Biochemist: The target is the YjbR protein of Microbacterium azadirachtae: MATIEDVRDLGSSLERSYEVSVRGRRKFRVGQLVYVAFSPDALIMEFGFPKELRDGLVGGQPEKFQLPSPSDMRFHWVRADLAALDPGEAREFVVDAWRMVVPQKLSRAYDLAHPEGPA

The starting binder is this nanobody: QVQLVESGGGSVQPGGSLRLSCVVSGYTFGIYLMGWFRQVPGKGLEWVSGIDTDTDYTYYADSVKGRFTISQDNAKNTVYLQMNSLKPEDTAMYYCAAIWRRPGTLRSSFYWGKGTQVTVSS

Predicted complex (target, then binder):
Amino acid sequence: MATIEDVRDLGSSLERSYEVSVRGRRKFRVGQLVYVAFSPDALIMEFGFPKELRDGLVGGQPEKFQLPSPSDMRFHWVRADLAALDPGEAREFVVDAWRMVVPQKLSRAYDLAHPEGPA
Amino acid sequence: QVQLVESGGGSVQPGGSLRLSCVVSGYTFGIYLMGWFRQVPGKGLEWVSGIDTDTDYTYYADSVKGRFTISQDNAKNTVYLQMNSLKPEDTAMYYCAAIWRRPGTLRSSFYWGKGTQVTVSS
Repeated sequence: MATIEDVRDLGSSLERSYEVSVRGRRKFRVGQLVYVAFSPDALIMEFGFPKELRDGLVGGQPEKFQLPSPSDMRFHWVRADLAALDPGEAREFVVDAWRMVVPQKLSRAYDLAHPEGPA
Repeated sequence: QVQLVESGGGSVQPGGSLRLSCVVSGYTFGIYLMGWFRQVPGKGLEWVSGIDTDTDYTYYADSVKGRFTISQDNAKNTVYLQMNSLKPEDTAMYYCAAIWRRPGTLRSSFYWGKGTQVTVSS
């Protein structure tokens, strides 16, 4: 069961990323690009996700993920019920969304610096 | 399905040089980065260097910039780490890694070699 606090450090620590609050909604941004946004009660996380993969994600795990609003369907967005996610899972989606909004050199530097490692 | 075999480790004096090699074999589709990592007994894994296999763009940890050079020879499926001006703190087991991403996903996976020892001491 994840909460906003399980991912909040990423919003400030990922390269070029910062957290803002807009009309009671917390958001993670790179420059002017929002890549994660939370509902006012922080129970729903909206995050960047390739729209060509979205139907598979939502259809495969409808207890966790939902389509965005009709007006947002043309953009790369998905909604997650945070309580239905593990904290590690939620963190992975935040990093994936961040990868979509930074130059490839930065996302690849991150990948190298965060190996899944030999035991 | 992917195998990584490191070679070129050994013992050298401070200020010396070594060249590590990593031969990649098997099904390499989806590999987009190759990297070198090192581990000192009792410490965590430390990233050293990486190379984008498509563009040849190179990455270095601050501790090795100017001393180490990563390169690749795609005809031989080999990645190299030229280590110059070696210091005692460079002593570690060095691992080659291939970073792989399955098409249609955003998640990456690592394939690891078995490691090659580098020892820098007088």

How does it sit?

Structural biologist: All structures and binding effects here are computed, not measured. Numbering runs sequentially along each chain rather than by an antibody scheme. CDR1 and CDR2 meet a helical stretch of the target, where binder L33, F37, W47 and Y59 surround target L112, and binder D52 forms a salt bridge with target R108. In CDR3, L106 and R107 reach target D96 and E92, while binder F110 and W112 rest against P115 in a target loop.

Biochemist: Tighter or looser binding after T55->D?

Structural biologist: Tighter, by prediction, so this becomes the incumbent, the best design so far. Neither side chain at this CDR2 position holds a steady target contact, but binder D54 gains a salt bridge to target R108, and binder D52 now packs against that arginine. Extra negative charge probably suits this basic patch.

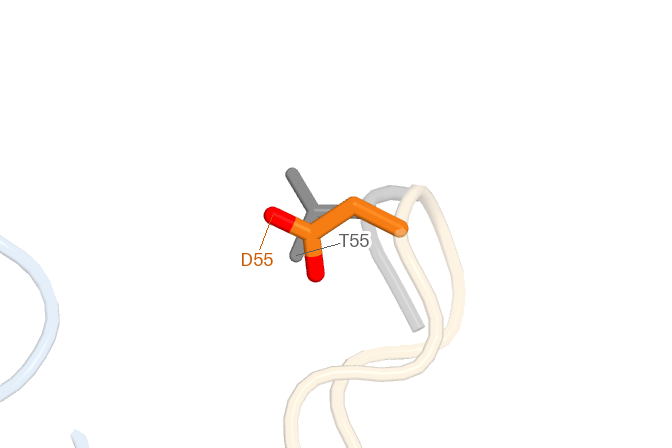
T55->D, with the old side chain gray and the new orange; target residues, blue in close-ups, are too distant to appear. In every panel, a dashed line is a polar contact in that particular model; a bond that most other predictions lack is treated as absent in the text.

Biochemist: If the binder carried L33->Y, would binding get stronger?

Structural biologist: No, it is predicted to weaken greatly. The CDR1 leucine lies against target R108 and L112, and with tyrosine the binder cannot be placed reliably. The space may be closely matched to leucine's size.

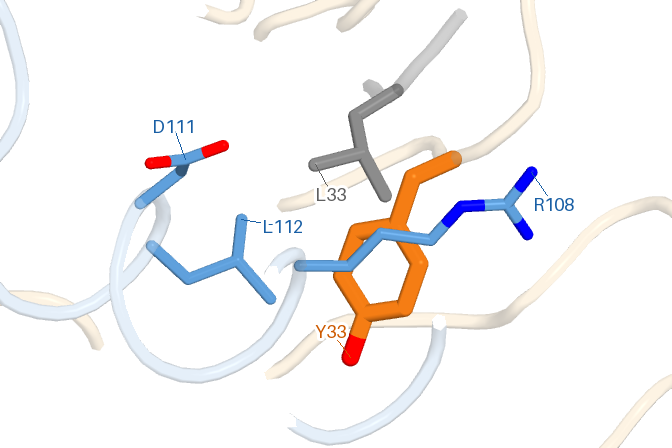
L33->Y beside target R108, D111 and L112.

Biochemist: Is the binder improved by G50->N/D52->E/L106->G?

Structural biologist: It appears not; predicted binding worsens sharply, with no dependable pose. In the incumbent, G50 grazes target L112, D52 pairs with target R108, and L106 touches target P50 and D96. Crowding in CDR2 or lost CDR3 packing could be responsible, but the effects cannot be separated.

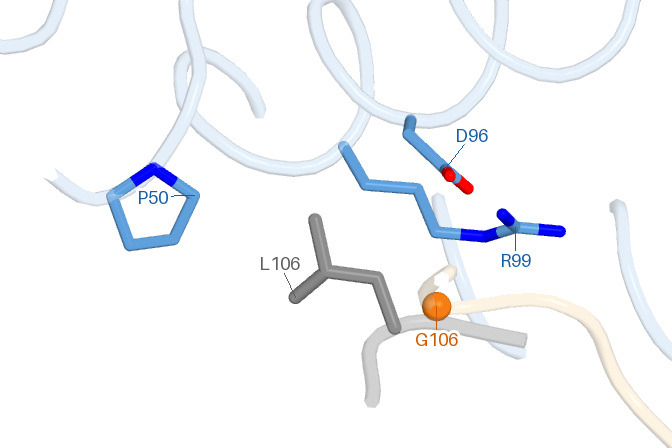
L106->G, laid onto the earlier design's pose, with target P50, D96 and R99.

Biochemist: Is Y59->E predicted to improve on the incumbent?

Structural biologist: No, a large step backward, and the pose becomes uncertain. This CDR2 tyrosine spans target K105, R108, A109 and L112. Glutamate complements the nearby charges, but probably cannot replace the ring's broad packing surface.

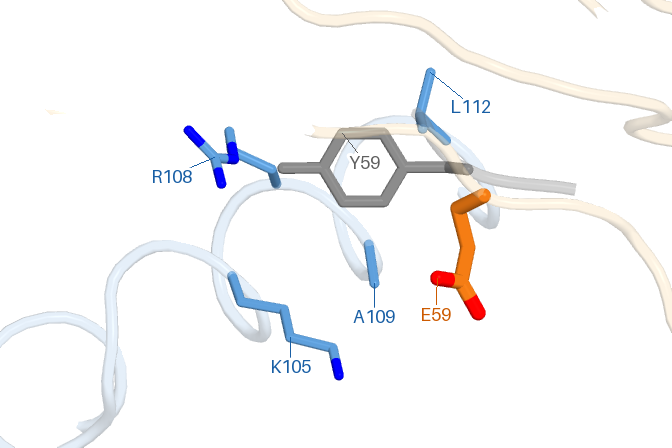
Y59->E with target K105, R108, A109 and L112.

Biochemist: What does Y57->R do to the strength of the complex?

Structural biologist: Weakens it, in the model. Either CDR2 side chain lies against target K105, but target R108 loses its salt bridge to binder D54 and its packing with binder D52, and now has binder R101 nearby. Added positive charge may unsettle this basic patch.

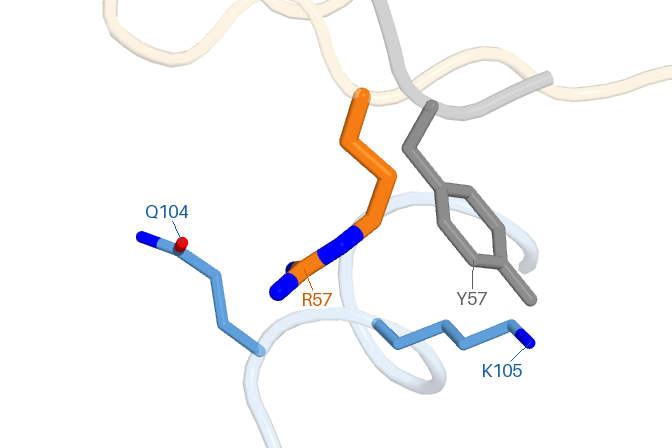
Y57->R near target Q104 and K105.

Biochemist: What happens to binding with Y32->K/G50->E/R107->Y?

Structural biologist: It is expected to fall steeply. The incumbent's Y32 touches target R108 and hydrogen-bonds to target D111, its G50 brushes target L112, and its R107 forms salt bridges with target E92 and D96. No trustworthy pose emerges to show which change matters most.

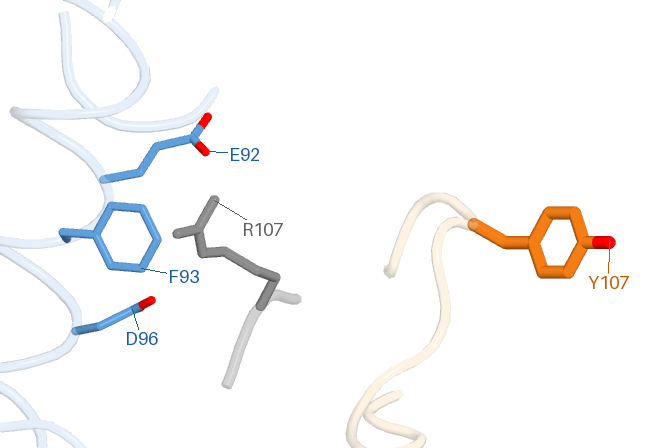
R107->Y, superimposed on the earlier design's pose, with target E92, F93 and D96.

Biochemist: Tighter or looser after Y32->Q/Y59->K/F110->W?

Structural biologist: Far looser, by prediction, with no settled placement. Two rings that lie against target R108 are removed, and the one on target P115 grows. Losing binder Y59 was costly before, though the other mutations may contribute.

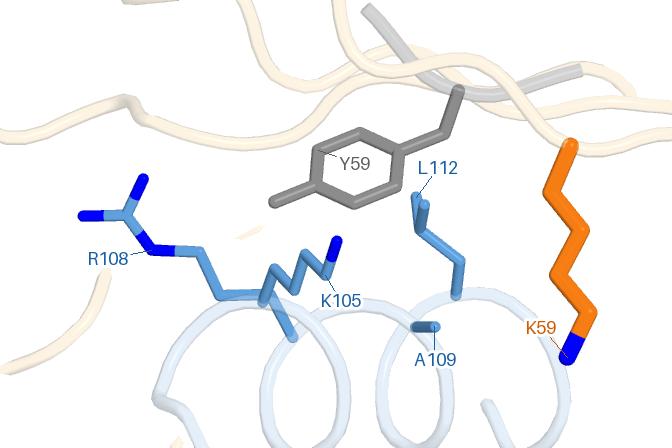
Y59->K with target K105, R108, A109 and L112.

Biochemist: Would S109->Q make binding stronger?

Structural biologist: Yes, predicted binding strengthens, and the mutation joins T55->D in the incumbent. Neither residue steadily contacts the target, but binder L106 gains packing with target M100, and binder R107 with target F93. The effect may come through the shape of CDR3.

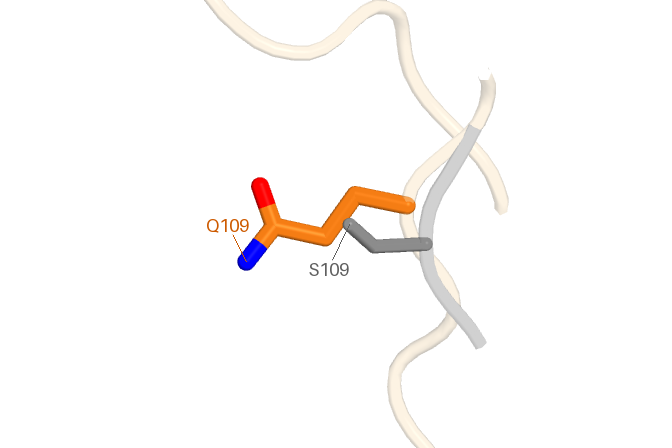
S109->Q, with no target residue close enough to draw.

Biochemist: Is the binder improved by Y57->F/L106->N/S108->A?

Structural biologist: It appears not; modelled binding worsens. Binder F57 still meets target K105, and binder A108 still meets target D111. Asparagine at 106 keeps target D96 but loses target P50 and M100. Reduced hydrophobic packing is a plausible cause, though two hydroxyl groups also disappear.

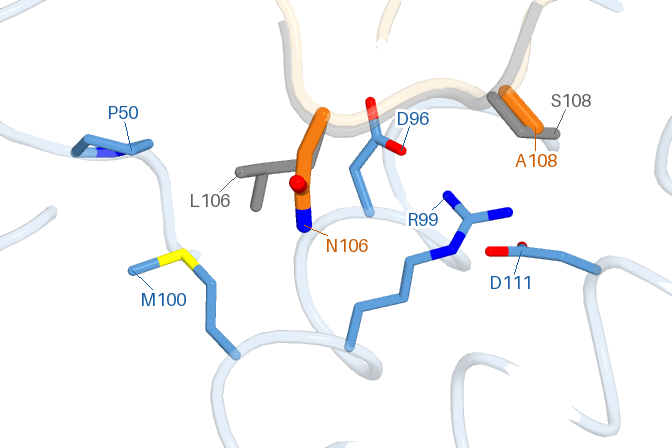
L106->N/S108->A with target P50, D96, M100 and D111.

Biochemist: Is T53->I predicted to beat the incumbent?

Structural biologist: No, a step backward. This CDR2 position has no stable target contact before or after, so the contacts do not explain it.

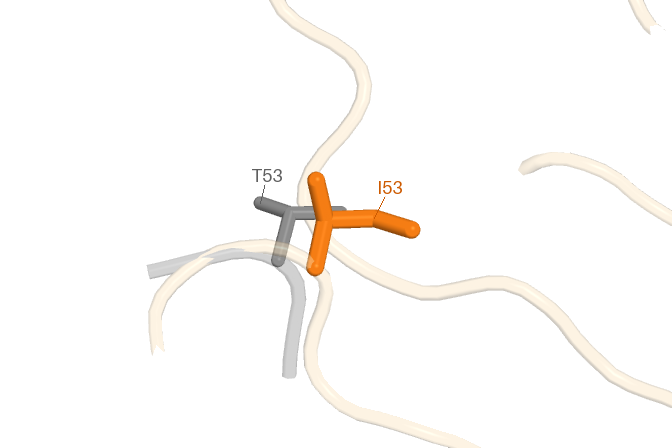
T53->I, with no target residue near enough to show.

Biochemist: What does F29->S/I99->A/W100->R do to the complex?

Structural biologist: Strengthens it, in the prediction, and all three mutations are carried forward. Of these CDR1 and CDR3 residues, only I99 even grazes the target, at L112, and no replacement makes steady contact. Binder L106 trades packing on target D96 for a backbone hydrogen bond to it, and both L106 and R107 settle against target R99. Binder Y32 loses its hydrogen bond to target D111, and binder R107 its packing with target E92. CDR3 may sit better overall, but no single mutation can take the credit.

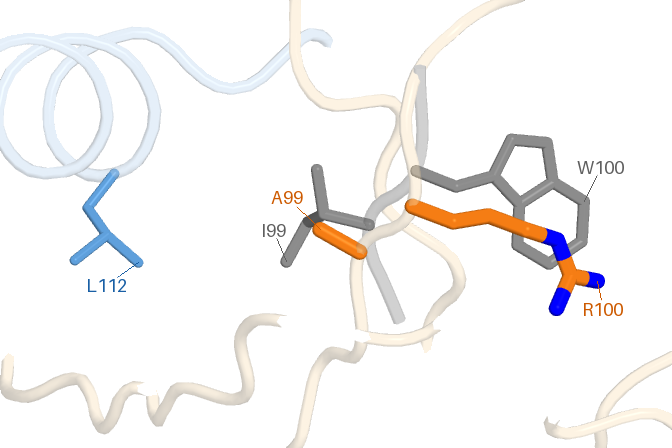
I99->A/W100->R with target L112.

Biochemist: What happens to binding with L33->A?

Structural biologist: It is predicted to drop a long way. Alanine keeps target L112 but no longer reaches target R108, and binder F37 and W47 both lose contact with L112. With tyrosine also faring badly, a medium-sized hydrophobic side chain seems to fit best.

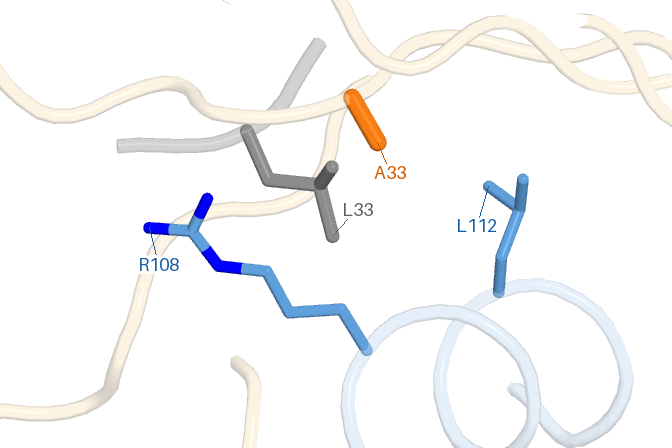
L33->A beside target R108 and L112.

Biochemist: Tighter or looser after D52->Q?

Structural biologist: Looser, as modelled. The incumbent's D52 forms salt bridges with target K105 and R108. Neutral glutamine still packs against R108 but offers a hydrogen bond in place of those bridges, and binder D54 loses its bridge too. The charge appears to matter.

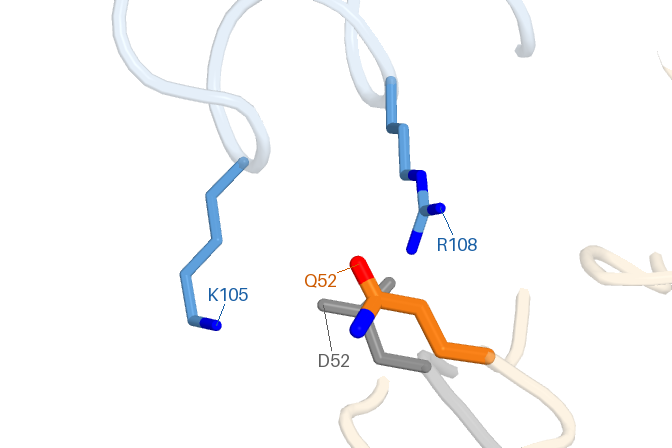
D52->Q with target K105 and R108.

Biochemist: If the binder carried L33->A/D52->E/S108->T, would binding strengthen?

Structural biologist: No, it is expected to weaken greatly. Glutamate preserves both salt bridges, but alanine again loses target R108, and the framework again loses target L112. Threonine keeps one hydrogen bond to target D111, without serine's backbone bond or packing. L33->A is very costly alone, so the other two are hard to judge.

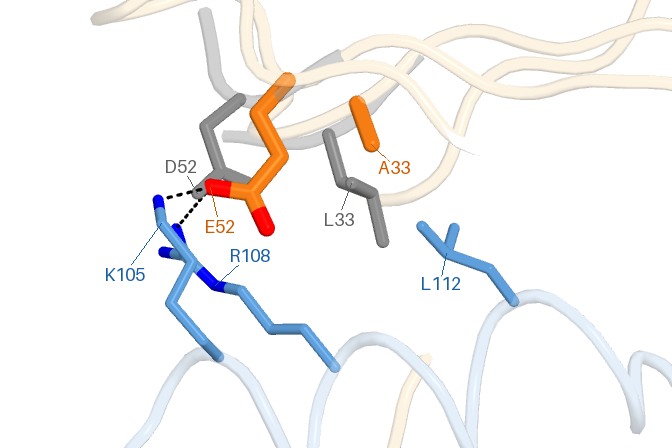
D52->E/L33->A with target K105, R108 and L112.

Biochemist: Is the binder improved by S108->F?

Structural biologist: It appears not; predicted binding is much worse. Phenylalanine touches target R99 and D111 but gives up both of serine's hydrogen bonds to D111. Binder L106 also loses its backbone bond to target D96. A small polar residue probably lets CDR3 sit close.

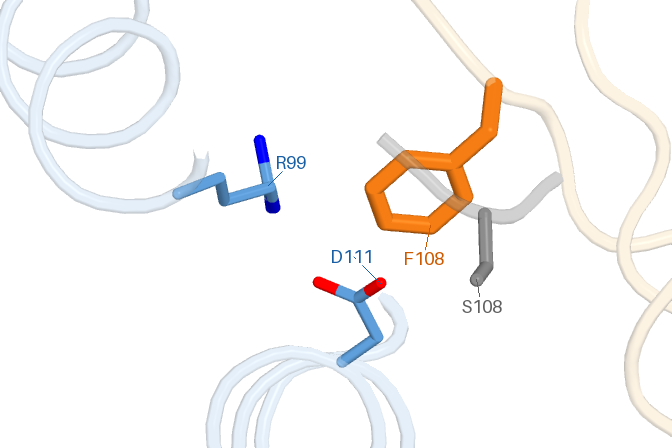
S108->F with target R99 and D111.

Biochemist: Is R107->Y alone predicted to improve on the incumbent?

Structural biologist: No, a large step backward. Arginine, despite its proximity to target R99, makes a salt bridge with target E92 and a backbone hydrogen bond to target D96. Tyrosine replaces these with packing on both and a hydrogen bond to E92, while binder S108 loses its backbone bond to target D111. These acidic residues seem to favor a positive partner.

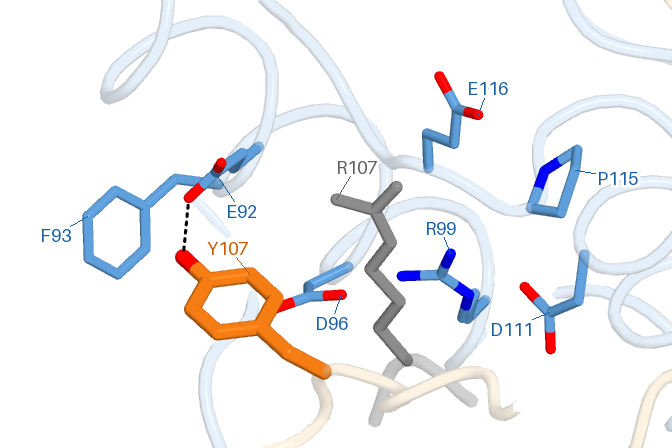
R107->Y with target residues including E92, D96, R99 and D111.

Biochemist: Which design comes out best overall?

Structural biologist: The one carrying F29->S/T55->D/I99->A/W100->R/S109->Q. It is predicted to bind far better than the start, with a confidently modelled interface: QVQLVESGGGSVQPGGSLRLSCVVSGYTSGIYLMGWFRQVPGKGLEWVSGIDTDDDYTYYADSVKGRFTISQDNAKNTVYLQMNSLKPEDTAMYYCAAARRRPGTLRSQFYWGKGTQVTVSS

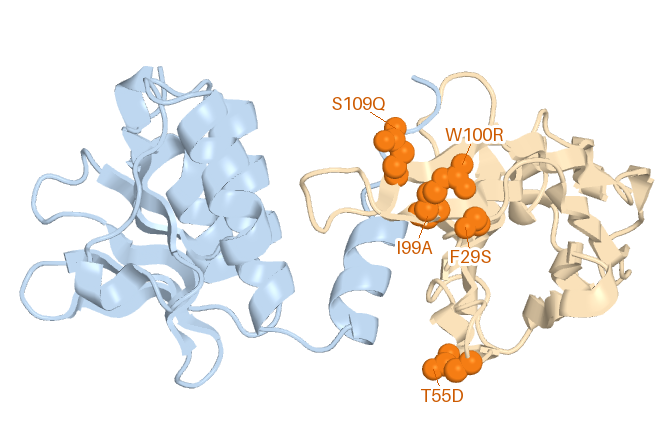
The final complex, with the target pale blue, the binder pale orange and side chains that differ from the start as orange spheres.

Biochemist: What does this target want from a binder?

Structural biologist: The predictions favor hydrophobic packing around target L112, with leucine at binder 33 and tyrosine at 59, supported by F37 and W47. Binder F110 and W112 add aromatic cover for target P115. They also favor an acidic CDR2, with D52, D54 and D55 facing target K105 and R108, and tyrosine retained at 57. In CDR3, they favor arginine at 107 for target E92, serine at 108 for target D111, and probably leucine at 106 for target M100.

The predicted gains come from positions with little or no direct contact at the time of mutation, though T53->I shows that such positions can also cost. Avoid resizing binder L33, putting a charge at 59 or arginine at 57, neutralizing D52 or R107, and adding bulk at 108.